The target was a bacterial protein of the TIGR00725 family. Its site was a largely helical surface with loops at the edges, and the binder was a minibinder of 94 residues.

Target sequence: MTEKKRIAVFGGSECTAQTAEAAEMVGKLLAEKGALVYCGGRSGVMKAVCKGTSEAGGTVVGILPTQDASGINRYVTVPVATGAGQGRNVMIANSVHGAIAIAGAYGTLSEIAHTLAQNKPVVTLGSWDIKGVNEAQTPEGAVQKILELT

Starting binder sequence: SKALSDLVQAMVELPRAFGNQIGQMEATNVIDAMLDKNLEKDEDITEKQEAKDDKKMEKIIKKYSTPEEQKQLRKDYKKFKKELKDLHKEIKSQ

Modelled complex:
């Protein structure tokens, strides 16, 4: 008997339409595979993955940096207001079996680094190519790979 | 690049040198804000801003670490600042 896999999705609060489309597909596929999705709960990649996850009937947990849920995107199914600022990224890394990182900038780099430091797999989709990540070329490949590694 | 690799190592080594999760989270707040300002927004670190960041980190070190941990934490913070400056310099040269 296995618990549902808990997968974080990292990415920037701003993104291109192409990146948003990929993030939405990642969320949809994770939900269809029965995974629990975790994210920062805000805009950009986070909003897109929440949309894909929730519209496919899945659960997405938004771990917010603020003391209330006022900045949460409308697609988060389970909001968590931490009040921890950027330190909430440590809570996300602690909570999940692995992560998919989609594009993003230095905030995403930090999230990737902290997840790898806990010896948890990170699959990248158009994101940072640093030691220890697992590259994927498509949303389908990214979801397949992270679920294989967790 | 080597500069990116060194920064990645430094950004996780510093928070993880704290013996508790609260210290780790507080240190991560400070260094991620420094990353955002220096690298994401491409702002040079002024002496005034560095003094503010140093004060924040020193408070966190004193509050959330043991005396034995503090020497290593200050060393790791100094290394992080160097690696951040080095990467920012590399980015500007591109």
């Amino acid at each position: 008997m296995t618990e549902k896999k808990r997968i974080a999705v990292f990415g920037g609060s701003e993104c291109t339409a192409q990146t948003a489309e990929a993030a939405e597909m990642v969320g949809k596929l994770l939900a269809e595979k029965g995974a629990l999705v975790y994210c920062g709960g805000r805009s950009g990649v986070m909003k897109a993955v929440c949309k894909g996850t929730s519209e496919a009937g899945g659960t997405v947990v938004g771990i917010l940096p603020t003391q209330d849920a006022s900045g949460i995107n409308r697609y988060v199914t389970v909001p968590v207001a931490t009040g921890a600022g950027q330190g909430r990224n440590v809570m996300i890394a602690n909570s999940v079996h692995g992560a998919i990182a989609i594009a993003g900038a230095y905030g995403t780099l930090s999230e990737i680094a902290h997840t790898l430091a806990q010896n948890k797999p990170v699959v990248t989709l158009g994101s940072w190519d640093i030691k220890g990540v697992n590259e994927a070329q498509t949303p389908e490949g990214a979801v397949q790979k992270i679920l294989e590694l967790t | 690049s080597k500069a990116l690799s060194d920064l990645v190592q430094a950004m996780v080594e510093l928070p993880r040198a704290f013996g508790n999760q609260i210290g780790q989270m507080e240190a991560t707040n400070v260094i991620d804000a420094m990353l955002d300002k220096n690298l994401e927004k491409d702002e040079d670190i002024t002496e005034k801003q560095e003094a503010k960041d140093d004060k924040k980190m020193e408070k966190i070190i004193k509050k959330y670490s043991t005396p034995e941990e503090q020497k290593q934490l200050r060393k790791d913070y100094k290394k992080f600042k160097k690696e951040l400056k080095d990467l920012h310099k590399e980015i500007k040269s591109q």

At the outset, helix 1 of the binder lay along target L109, A113, H114 and A117. Helix 2 crossed target Q86, G87, V90 and M91 and extended to Y106. All structures were computed, and each outcome reflects a prediction about the interface rather than a measured affinity. Every design was made from, and compared with, the best one so far, here called the working design. Substitutions always refer to binder residues.

The first design combined M11Q with L39Y and was predicted to bind far worse. In helix 1, M11 had rested against target L109, S110 and A113, while L39 in helix 2 met target Y106. The variant could not be placed reliably, so its contacts were unknown. A polar amide may have suited the largely nonpolar patch poorly, but the two substitutions could not be separated.

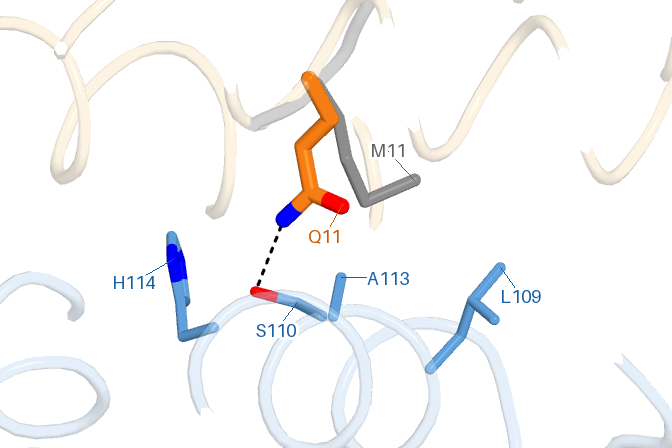
M11Q is shown beside target L109, S110, A113 and H114, with the old side chain gray, the new one orange and target residues blue. These views use one predicted model apiece and draw its polar contacts as dashes; only those that persist from model to model count as bonds in the text.

With V12F and E40F, predicted affinity fell sharply. V12 in helix 1 had touched target A113, H114 and A117, and E40 in helix 2 had hydrogen-bonded to the backbone of target Y106. Phenylalanine is much bulkier than valine and cannot make glutamate's hydrogen bond, although without a dependable model of the complex either explanation remained tentative.

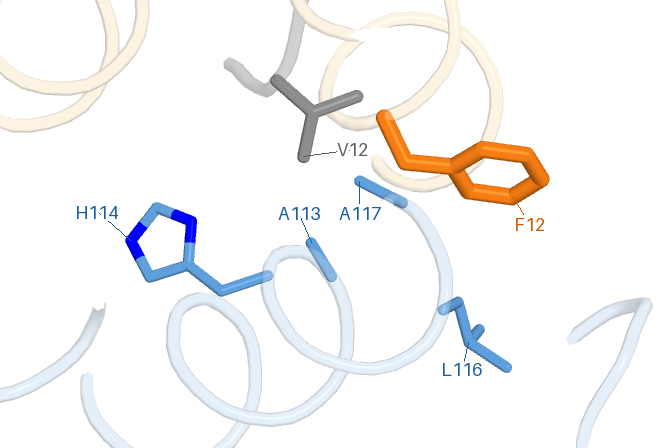
V12F is shown with target A113, H114, L116 and A117.

L39F alone made predicted binding much weaker. The ring lay against target Y106, as leucine had. Some contacts formed elsewhere, but M11 parted from target L109, V12 from target H114, and Q21 from its hydrogen-bond partner, target N94. The larger side chain may have disturbed the seating of both helices.

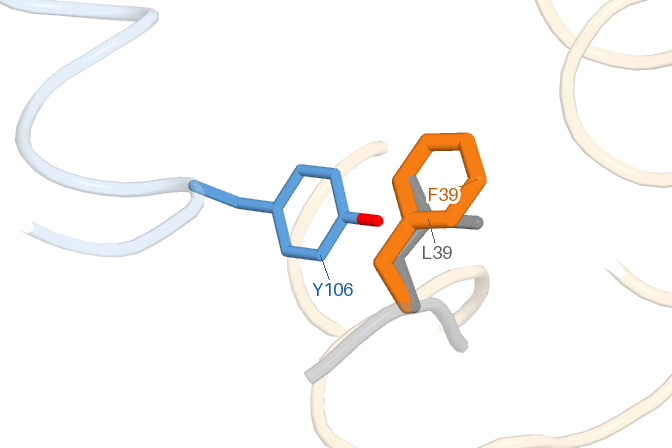
L39F is shown next to target Y106.

The design carrying E40Y was predicted to bind far worse. Tyrosine still touched target Y106 but made no hydrogen bond to its backbone, and the same contacts of M11, V12 and Q21 disappeared. Aromatic packing apparently did not make up for the polar link.

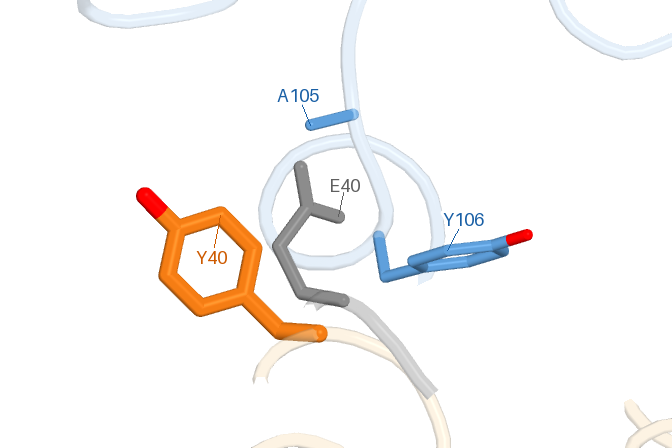
E40Y is shown with target A105 and Y106.

Pairing N29T with E40M lowered predicted affinity greatly. N29, in helix 2, had hydrogen-bonded to the backbone of target A84, Q86 and G87, a region that threonine only grazed. Methionine lay against target Y106 and G107 without glutamate's hydrogen bond. The binder shifted, plausibly because helix 2 had lost its backbone attachments at both positions.

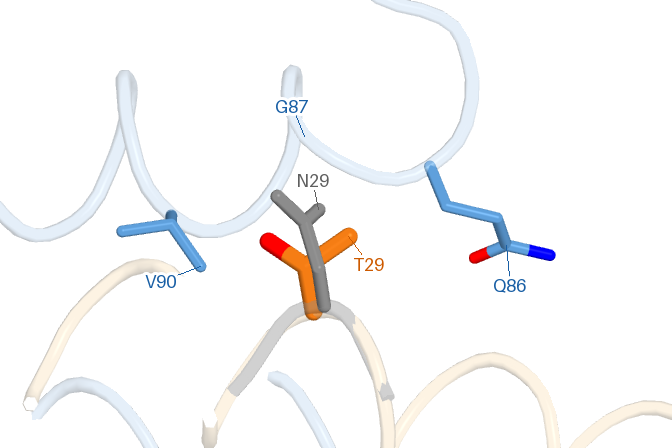
N29T is shown near target Q86, G87 and V90, with the old binder laid onto the new pose.

For T28D together with N29T, predicted binding was much weaker. Aspartate kept the contacts of T28 with target V90 and H114, while T29 touched target Q86 without the former hydrogen bonds. Either their loss or a charge placed beside nonpolar V90 could have been responsible.

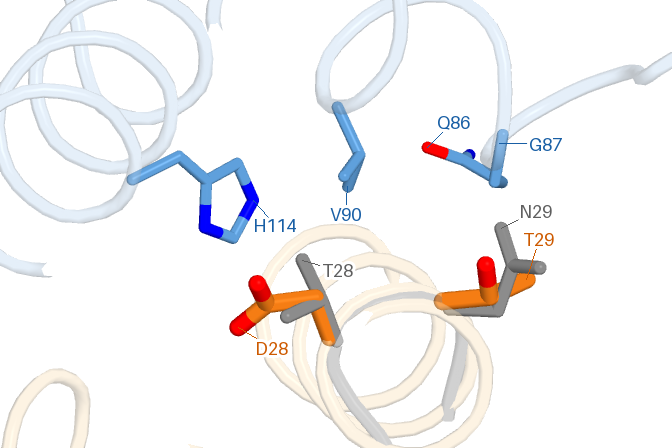
T28D and N29T are shown with target Q86, G87, V90 and H114, the old binder overlaid on the new pose.

E40W brought a large fall in predicted affinity. Like tyrosine, tryptophan rested on target Y106 but gave up the backbone hydrogen bond. This supported the inference that glutamate's polar group mattered more here than added surface.

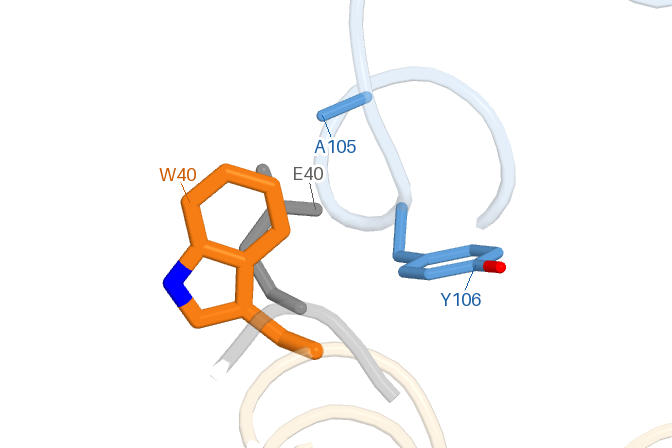
E40W is shown beside target A105 and Y106.

The V12W design was predicted to bind worse. Tryptophan retained valine's contacts with target A113 and A117 but lost H114, suggesting that a large ring fitted poorly where the helices approached closely. The starting sequence therefore remained the working design.

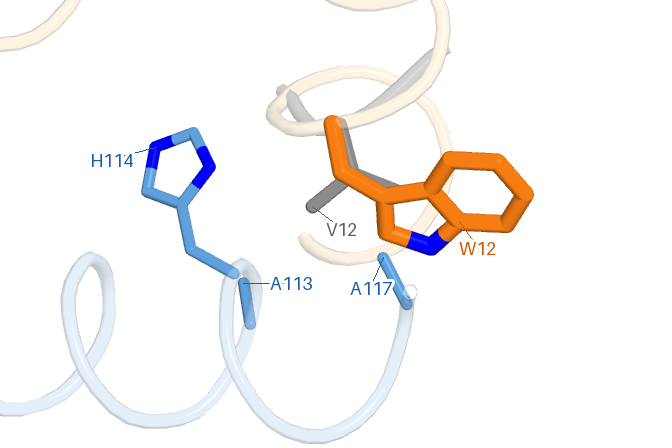
V12W is shown with target A113, H114 and A117.

With M25F, in helix 2, predicted affinity rose. Phenylalanine covered the same target residues as methionine, namely G87, V90 and M91, while binder N29 lost its hydrogen bonds to target A84 and G87. A rigid ring may have suited this nonpolar patch, though the contacts alone did not explain the gain. M25F was carried forward.

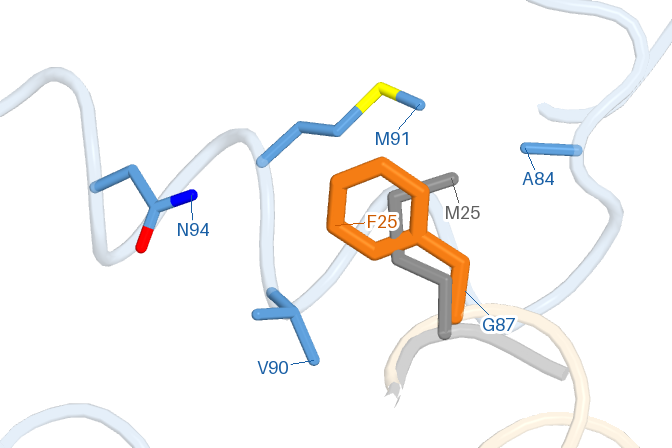
M25F is shown among target A84, G87, V90, M91 and N94.

Introducing N29Q and L87G weakened predicted binding greatly. The longer glutamine lost the hydrogen bond to the backbone of target Q86, and glycine in helix 4 removed a marginal contact with target Y106. Binder M11 and V12 also lost packing. Both a misplaced amide and a helix loosened by glycine were possible causes.

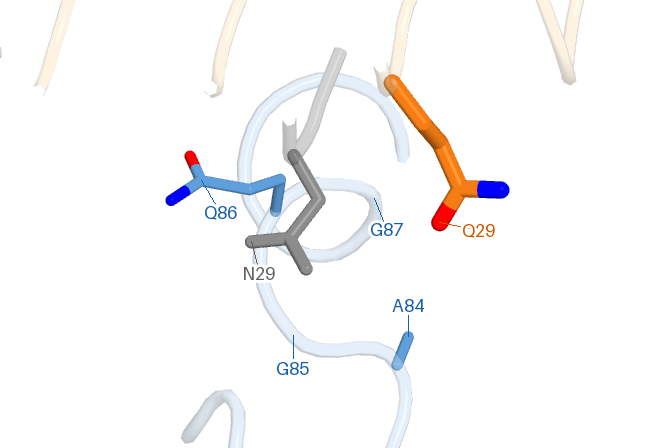
N29Q is shown with target A84, G85, Q86 and G87.

The design with P15F and D42G was predicted to bind better. Proline in helix 1 had only brushed target H114, whereas phenylalanine lay against both A113 and H114. Binder S5 also gained a hydrogen bond to the backbone of target K131. Position 42, in a loop, had no lasting target contact before or after. Fuller packing and the removal of a helical proline offered a plausible explanation, but neither substitution was tested alone. Both entered the working design.

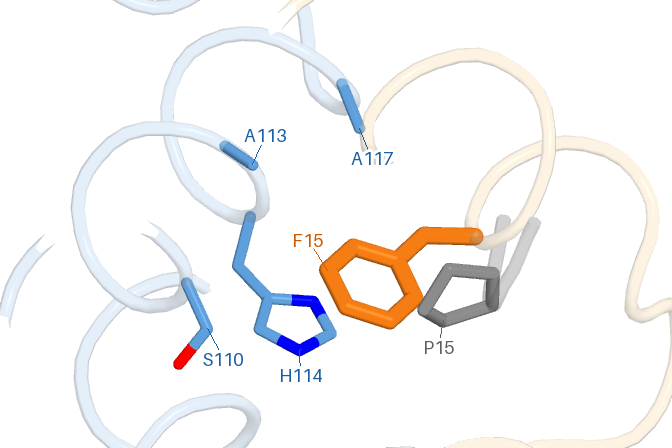
P15F is shown with target S110, A113, H114 and A117, the old binder superimposed on the new pose.

A33G left predicted affinity about the same. Neither residue at this helix 2 position made steady contact with the target, and the substitution was not retained.

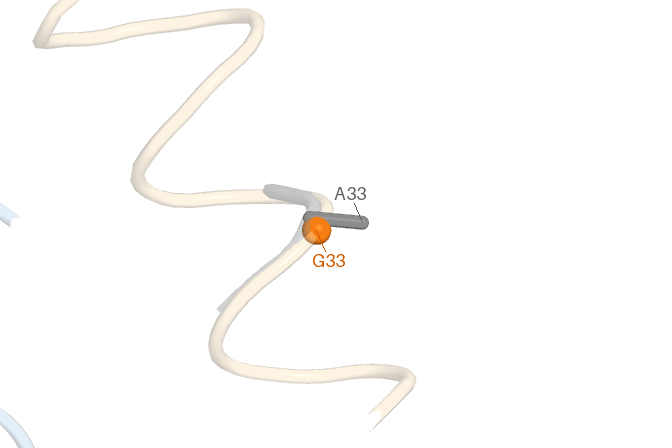
A33G is shown with no target residue near enough to be drawn.

When V12I and F15H were combined, predicted affinity dropped steeply. Isoleucine kept target A113 and A117 and added L116. Histidine hydrogen-bonded to target H114 and touched V90 and A117, but left A113. Meanwhile, the hydrogen bonds from binder Q21 to target N94 and from binder T28 to target H114 were lost. Extra bulk at position 12 or greater polarity at position 15 may have outweighed the new contacts.

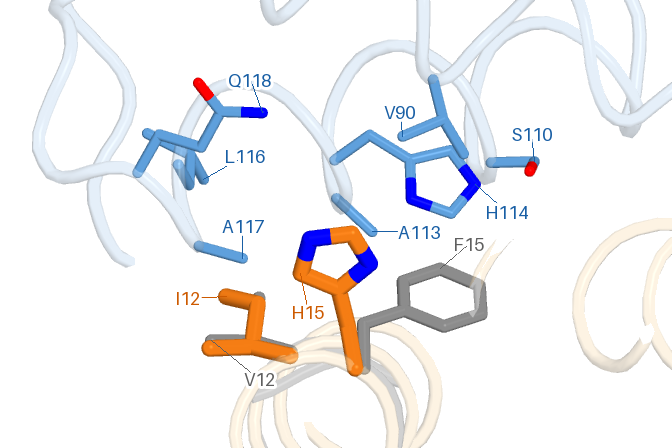
V12I and F15H are shown with target residues including V90, A113, H114, L116 and A117.

Q24L with F25M gave stronger predicted binding. Glutamine in helix 2 had scarcely reached target V90, while leucine settled against V90 and H114. The restored methionine kept target G87, V90 and M91, and binder L35 gained contact with target S110. Because methionine had earlier fared worse than phenylalanine, the nonpolar leucine seemed the likelier contributor, although no design isolated it. The pair was carried forward.

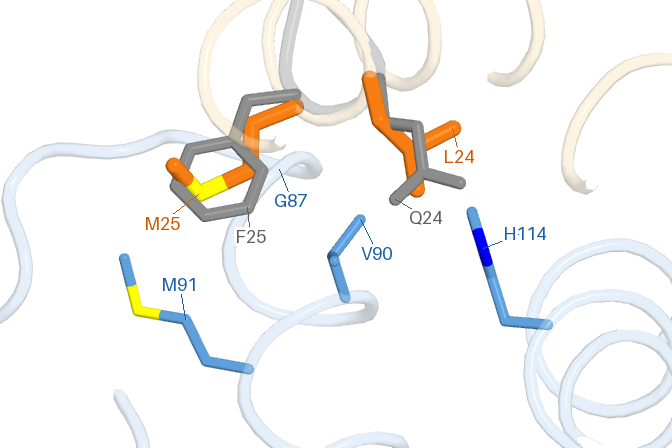
Q24L and F25M are shown with target G87, V90, M91 and H114.

Predicted binding was essentially unchanged by L4F and N29H. In helix 1, phenylalanine added target Y106 to leucine's contacts with L109 and W128. Histidine lost the backbone hydrogen bonds to target A84 and Q86. A gain and a loss may have cancelled, or both may have been small, and the working design was kept.

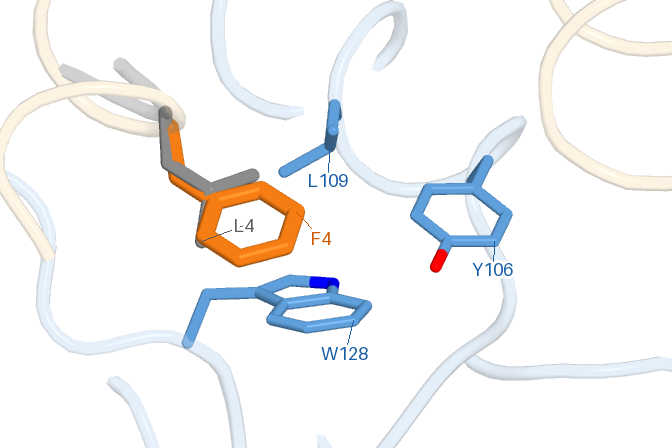
L4F is shown with target Y106, L109 and W128.

The N29E design was predicted to bind about as well as the working design. Glutamate preserved the packing and backbone hydrogen bond at target Q86 but not the bond to A84, which thus appeared dispensable in this setting. The substitution was not adopted.

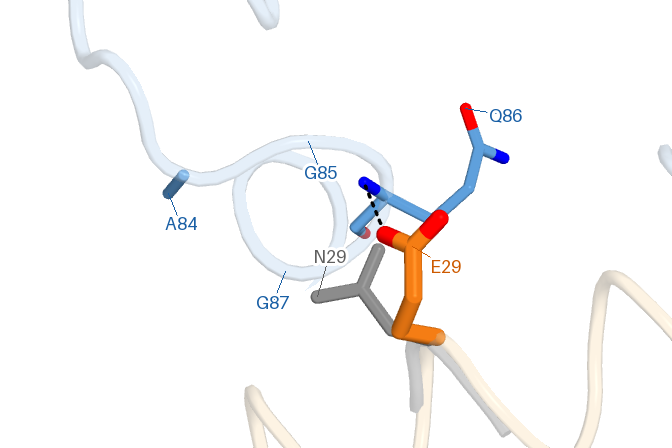
N29E is shown beside target A84, G85, Q86 and G87.

The best design overall differed from the start by P15F, Q24L and D42G, and it was predicted to bind far better.

Final binder sequence: SKALSDLVQAMVELFRAFGNQIGLMEATNVIDAMLDKNLEKGEDITEKQEAKDDKKMEKIIKKYSTPEEQKQLRKDYKKFKKELKDLHKEIKSQ

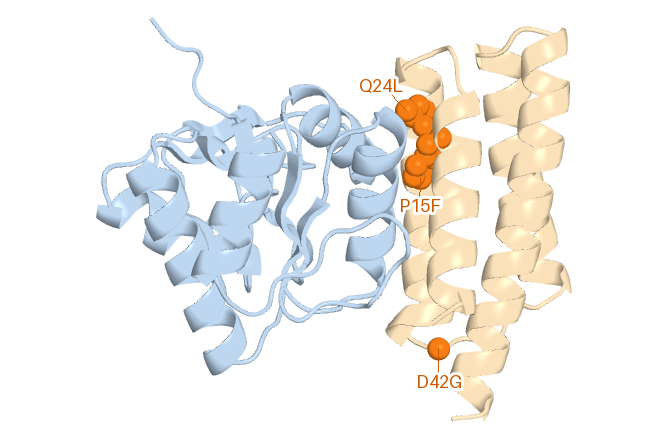
The whole final complex is shown with the target pale blue, the binder pale orange and the side chains that differ from the start as orange spheres.

Taken together, the predictions favored two helices presenting a nonpolar face with polar anchors alongside. On helix 1, binder L4, V8, M11 and V12 covered target L109, A113, A117, W128 and I130, with compact valine preferred at position 12 and phenylalanine at position 15 meeting target A113 and H114. On helix 2, the favored designs placed nonpolar side chains around target V90, with leucine at position 24 and methionine or phenylalanine at position 25. Hydrogen bonds linked binder R16 to the backbone of target L116 and A117, Q21 to target N94, T28 to target H114, and D32 to target Q86, N89 and S110. Position 29 accepted asparagine or glutamate at the backbone of target Q86, and target Y106 was best met by leucine at position 39 and glutamate at position 40. The predictions disfavored aromatic side chains at positions 12, 39 and 40. On the weaker evidence of paired substitutions, they also argued against polar residues at positions 11 and 15, aspartate at position 28, and threonine or glutamine at position 29.